Q: The target is a bacterial protein of the 2',5' RNA ligase family.

Target sequence: MFEGVCRSFIVFFPTEKVQLEKETEKILSQYCPLCKELACDLHFTICYFSADYETCKKIADEIDSMAQMPSPVEMALDAVKFSYIEAIDKSLFWWDIPKNPEIVSLRSVFLEILKKHDAEIDHEDTWDPHMNICSIPGKTNECALISEFLKEPVKVSFQFLQLSRMLPDNEEDDTFEIVRSWKLSKNN

Starting minibinder: MSRYLRSVLDFAEENGASPEQLAEARGLVALLEALDREGVAPDSPIYLEVEKELRRAANRFKRELEA

A: All structures and binding effects here are computed estimates, untested by experiment.

Q: The first variant changes the binder's alanine 41 to isoleucine and glutamate 51 to glutamine. Ala41 grazes the target's Thr126 and Asp128, and Glu51 forms a salt bridge with its Arg7. If built, would this beat the starting design?

A: Probably not; it is predicted to fall far short. Ile41 packs against the target's Thr126, Trp127 and Asp128, but neutral Gln51 hardly reaches Arg7. The lost charge pair may outweigh the added packing.

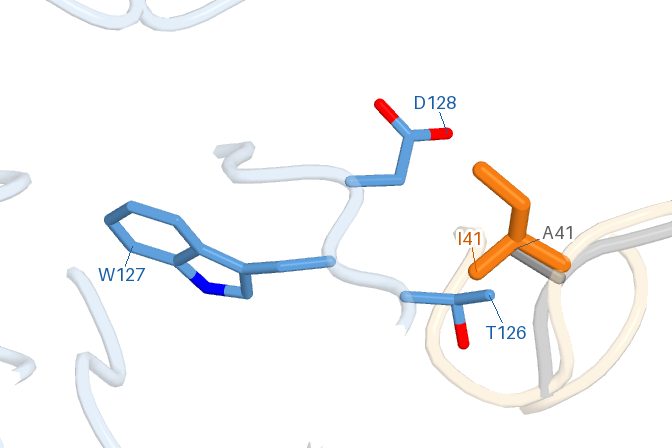
Alanine 41 to isoleucine near the target's Thr126, Trp127 and Asp128, with the old side chain gray, the new orange and target residues blue. Dashes in these pictures mark polar contacts in a single prediction; the description keeps to bonds found in a majority of the models.

Q: Leu28 and Leu31 brush the target's Ile88 and Ala87, while Arg55 lies against its Met166, near Arg7, and pairs with Asp174. How does binding compare after leucine 28 to asparagine, leucine 31 to glycine and arginine 55 to lysine?

A: It is predicted to be far worse than the incumbent, still the starting design. Positions 28 and 31 lose contact, and Lys55 drops the Asp174 bridge. Asparagine and glycine may also destabilize the second helix.

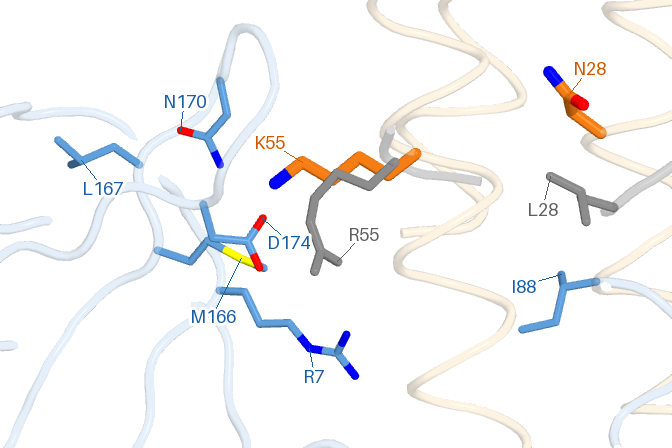
Arginine 55 to lysine and leucine 28 to asparagine, with the target's Ile88, Met166 and Asp174.

Q: Ser44 rests on the target's Asp128, and Leu48 on its Tyr48. How do serine 44 to leucine and leucine 48 to methionine affect recognition?

A: Predicted recognition suffers badly. No reliable bound arrangement emerges, so contacts cannot explain why.

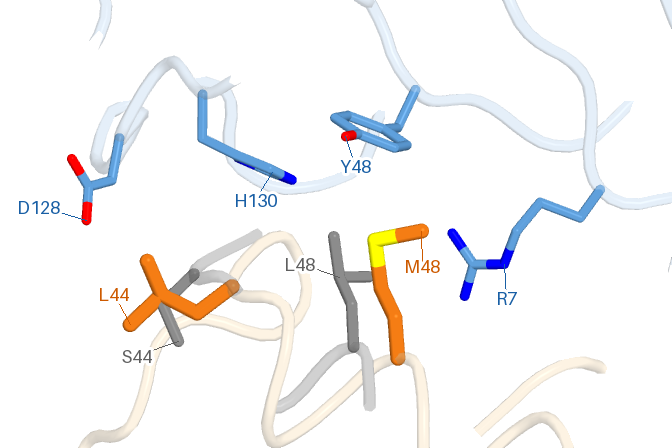
Leucine 48 to methionine and serine 44 to leucine, near the target's Tyr48 and Asp128.

Q: Ile46 meets the target's Ser83 and Ile85, and Glu51 its Arg7. What do isoleucine 46 to leucine and glutamate 51 to asparagine do to affinity?

A: They lower it sharply in the prediction, leaving the binder's placement uncertain. Position 51 again loses its charge, a plausible cause, though Leu46 could contribute.

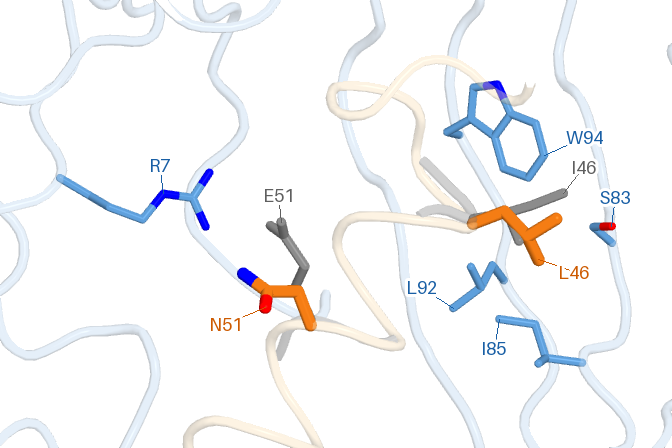
Isoleucine 46 to leucine and glutamate 51 to asparagine, near the target's Arg7, Ser83 and Ile85.

Q: Tyr4 has no lasting contact, and Lys62 pairs with the target's Asp169. Is binding better after tyrosine 4 to glutamine and lysine 62 to arginine?

A: Not better; predicted binding is about unchanged, so the incumbent stays. Gln4 remains out of contact, and Arg62 keeps the salt bridge, apparently serving equally well.

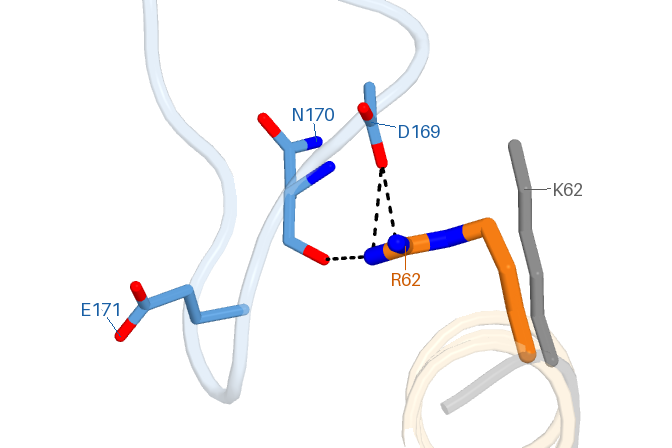
Lysine 62 to arginine beside the target's Asp169.

Q: Pro42 touches the target's His123, and Asp43 lies against its Tyr48 and Trp127, hydrogen-bonding to the Asp128 backbone. Is binding preserved with proline 42 to valine, aspartate 43 to proline and, opposite Arg7, glutamate 51 to aspartate?

A: No, predicted binding is greatly reduced. The binder shifts, Val42 loses contact and Pro43 only skims Asp128. Asp51 keeps the Arg7 bridge, so the altered loop seems the likelier cause.

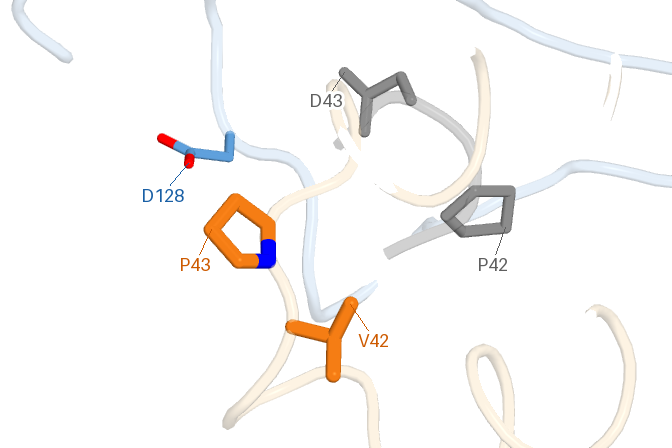
Aspartate 43 to proline and proline 42 to valine near the target's Asp128, with the old binder laid onto the new pose.

Q: Tyr4 is free of the target, and Val50 grazes its Ile85 and Ile88. Would tyrosine 4 to proline with valine 50 to phenylalanine beat the incumbent?

A: Probably not; it is expected to fall far short, and no dependable complex is found. Proline could disrupt the first helix, or phenylalanine could crowd the interface.

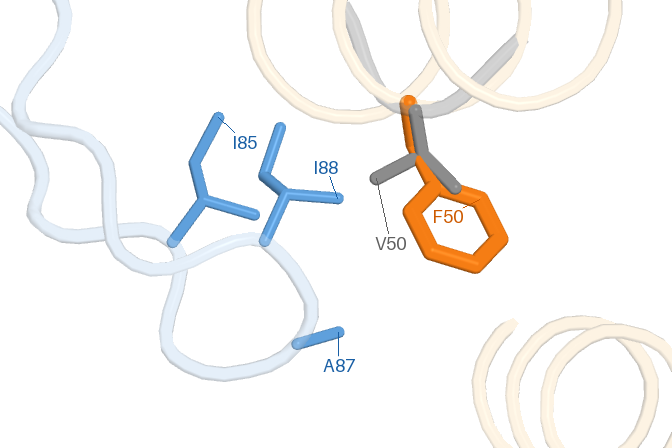
Valine 50 to phenylalanine near the target's Ile85, Ala87 and Ile88.

Q: Pro42 sits on the target's His123, and Leu48 on its Tyr48. How do proline 42 to threonine and leucine 48 to phenylalanine compare with the incumbent?

A: Modelled binding is worse. Thr42 hydrogen-bonds to the target's His123 and Thr126, and Phe48 reaches its Arg7, Tyr48, His123 and His130. These added contacts leave the decline unexplained.

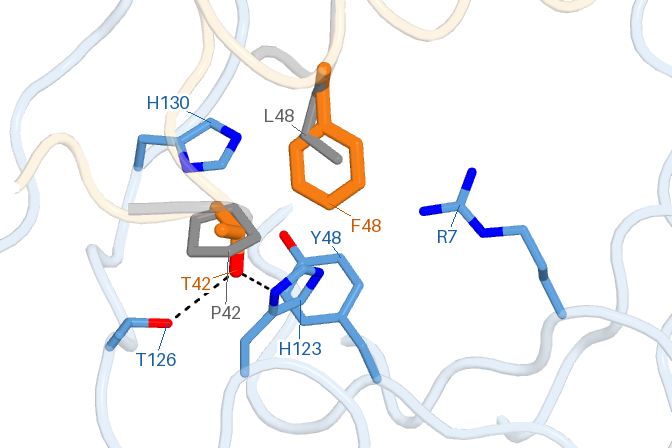
Leucine 48 to phenylalanine and proline 42 to threonine, among the target's Tyr48, His123, Thr126 and His130.

Q: Val8 makes no steady contact, and Leu31 brushes the target's Ala87. How do valine 8 to lysine and leucine 31 to alanine affect recognition?

A: Predicted recognition improves, making this the incumbent. Lys8 stays clear and Ala31 still brushes Ala87. The binder's Glu49 gains packing with the target's Ile88 but loses its bonds to Lys90 and Ser135. The contacts offer no clear reason.

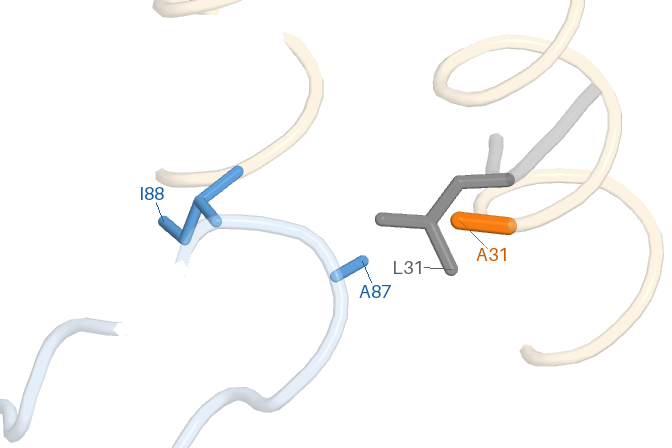
Leucine 31 to alanine near the target's Ala87 and Ile88.

Q: Glu51 pairs with the target's Arg7, Glu53 meets its Ile88 and pairs with Lys90, and Arg56 bridges to Asp173 while close to Lys90. What do glutamate 51 to aspartate, glutamate 53 to alanine and arginine 56 to glutamine do to affinity?

A: They raise predicted affinity, and all carry forward. Asp51 holds Arg7, Ala53 skims Ile88 and Gln56 settles against Glu172. The binder's Tyr4 and Asn59 gain hydrogen bonds to the target's Arg7 and Glu171 backbone, respectively. Less repulsion from Lys90 may help, but no substitution is isolated.

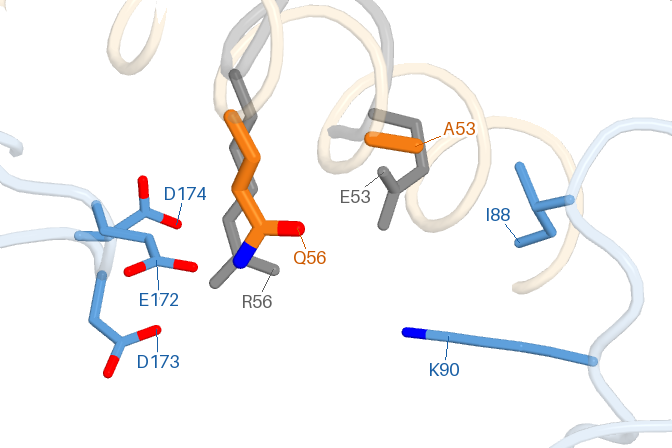
Arginine 56 to glutamine and glutamate 53 to alanine, with the target's Ile88, Lys90, Glu172 and Asp173.

Q: Arg55 engages the target's Met166 and Asp174, and Glu66 hydrogen-bonds to its Asn170. Is binding better after arginine 55 to histidine and glutamate 66 to glycine?

A: No, it is predicted to be far worse, with no trustworthy placement. Shorter, mostly neutral histidine probably cannot bridge to Asp174, and glycine has no side chain to offer Asn170.

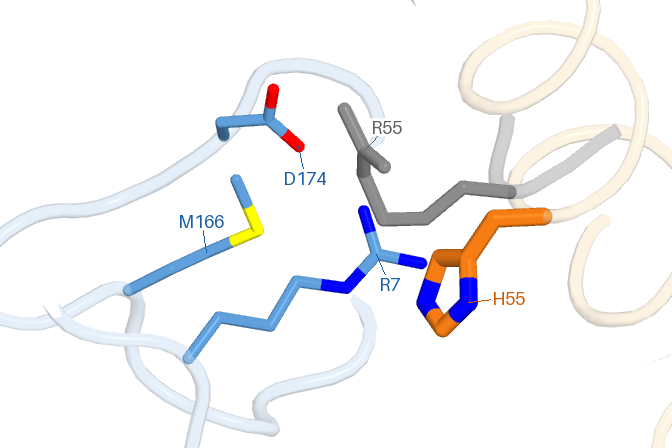
Arginine 55 to histidine near the target's Arg7, Met166 and Asp174, with the variant laid onto the earlier design's pose.

Q: Tyr4 bonds to the target's Arg7, Glu49 covers its Ile85, Ile88 and Leu92, and Arg55 pairs with Asp174. Is binding preserved with tyrosine 4 to isoleucine, glutamate 49 to glutamine and arginine 55 to tyrosine?

A: No, predicted binding is reduced. Ile4 packs against the target's Val5, Cys6 and Arg7, while Gln49 loses Ile88. Tyr55 touches Arg7 and Met166 but cannot supply the salt bridge, which may matter.

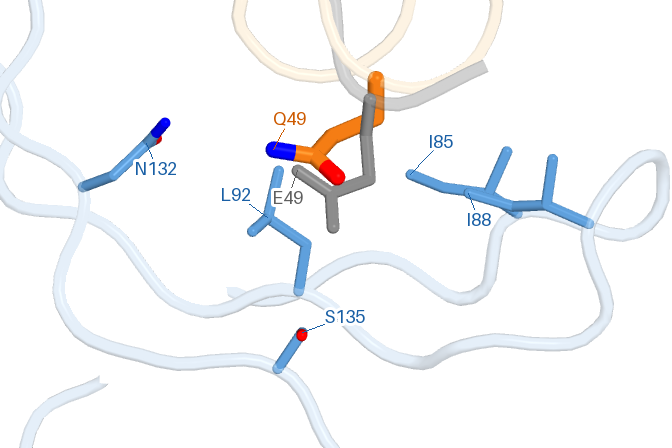
Glutamate 49 to glutamine beside the target's Ile85, Ile88 and Leu92.

Q: Leu48 contacts the target's Tyr48, Lys52 grazes its Asp174, and Asn59 holds Asn170 and the Glu171 backbone. Would leucine 48 to phenylalanine, lysine 52 to isoleucine and asparagine 59 to histidine beat the incumbent?

A: Probably not; the prediction falls far short and leaves the complex uncertain. Phe48 features in a second decline, though never alone.

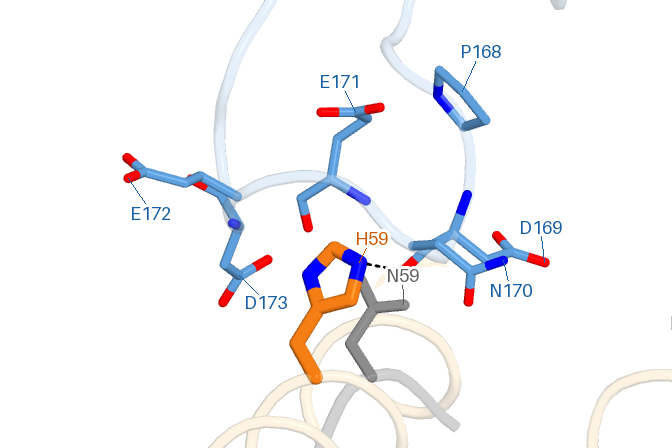
Asparagine 59 to histidine beside the target's Asn170 and Glu171.

Q: Arg55 meets the target's Met166 and Asp174, and Lys62 now rests on its Asn170. How does binding compare after arginine 55 to tryptophan and lysine 62 to arginine?

A: It is predicted to be worse than the incumbent. Trp55 keeps Met166 but loses Asp174, Arg62 just reaches Pro168, and the binder's Tyr4 and Asn59 lose their hydrogen bonds. Arg62 was tolerated earlier, so Trp55 is the likelier cause.

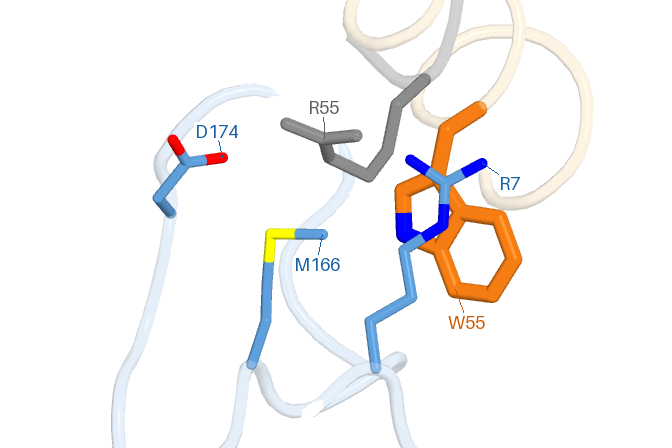
Arginine 55 to tryptophan near the target's Arg7, Met166 and Asp174.

Q: Asp43 holds the target's Asp128 backbone, Pro45 nestles against its Trp94 and His130, and Arg55 pairs with Asp174. How do aspartate 43 to isoleucine, proline 45 to alanine and arginine 55 to phenylalanine affect recognition?

A: Predicted recognition suffers greatly, with no convincing bound arrangement. Each substitution alters an established contact, so any could be responsible.

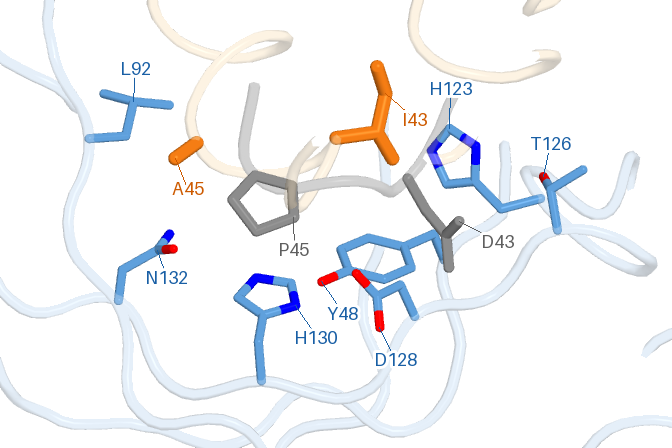
Aspartate 43 to isoleucine and proline 45 to alanine, near the target's Tyr48, Asp128 and His130.

Q: Ala12 is out of contact, Ile46 touches the target's Ser83, Ile85 and Trp94, and Val50 grazes Ile85. What do alanine 12 to methionine, isoleucine 46 to valine and valine 50 to isoleucine do to affinity?

A: They raise predicted affinity and are kept. Met12 stays clear, while Val46 and Ile50 both pack against Ile85, perhaps fitting this hydrophobic surface better. The binder's Gln56 gains a hydrogen bond to the target's Glu172 backbone, and Tyr4 trades its bond with Arg7 for packing.

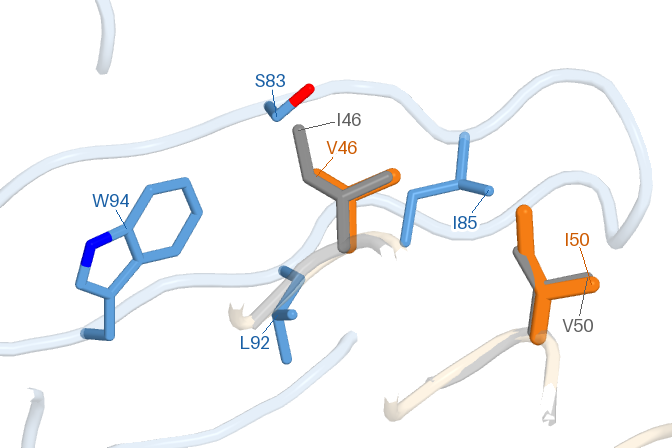
Isoleucine 46 to valine and valine 50 to isoleucine, with the target's Ser83, Ile85 and Trp94.

Q: Which design is best overall?

A: That last variant, predicted to bind far better than the start. It carries Lys8, Met12, Ala31, Val46, Ile50, Asp51, Ala53 and Gln56.

Final sequence: MSRYLRSKLDFMEENGASPEQLAEARGLVAALEALDREGVAPDSPVYLEIDKALRQAANRFKRELEA

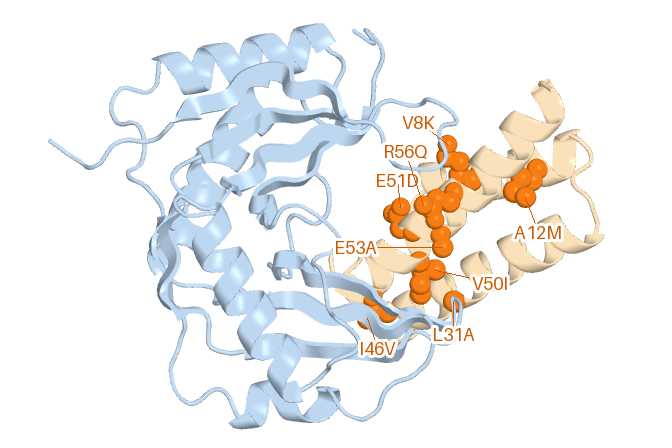
The whole final complex, with the target pale blue, the binder pale orange and side chains differing from the start as orange spheres.

Q: What does this target want from a binder?

A: The predictions favor an interface carried by the binder's third helix and the preceding loop. Pro42, Asp43, Ser44 and Pro45 fit against the target's His123, Asp128, Trp94 and His130. Aliphatic side chains at 46 and 50 suit its Ile85, alongside the binder's Glu49, and leucine at 48 suits its Tyr48. Position 51 appears to need an acid for the target's Arg7, and 55 an arginine for its Met166 and Asp174. Polar Gln56, Asn59, Arg63 and Glu66 hydrogen-bond to the target's Asn170 to Glu172 loop.

The predictions disfavor neutralizing 51, replacing Arg55, remodelling the loop and putting phenylalanine at 48 or 50, although these substitutions always came with others. Extra contacts alone do not ensure better predicted binding.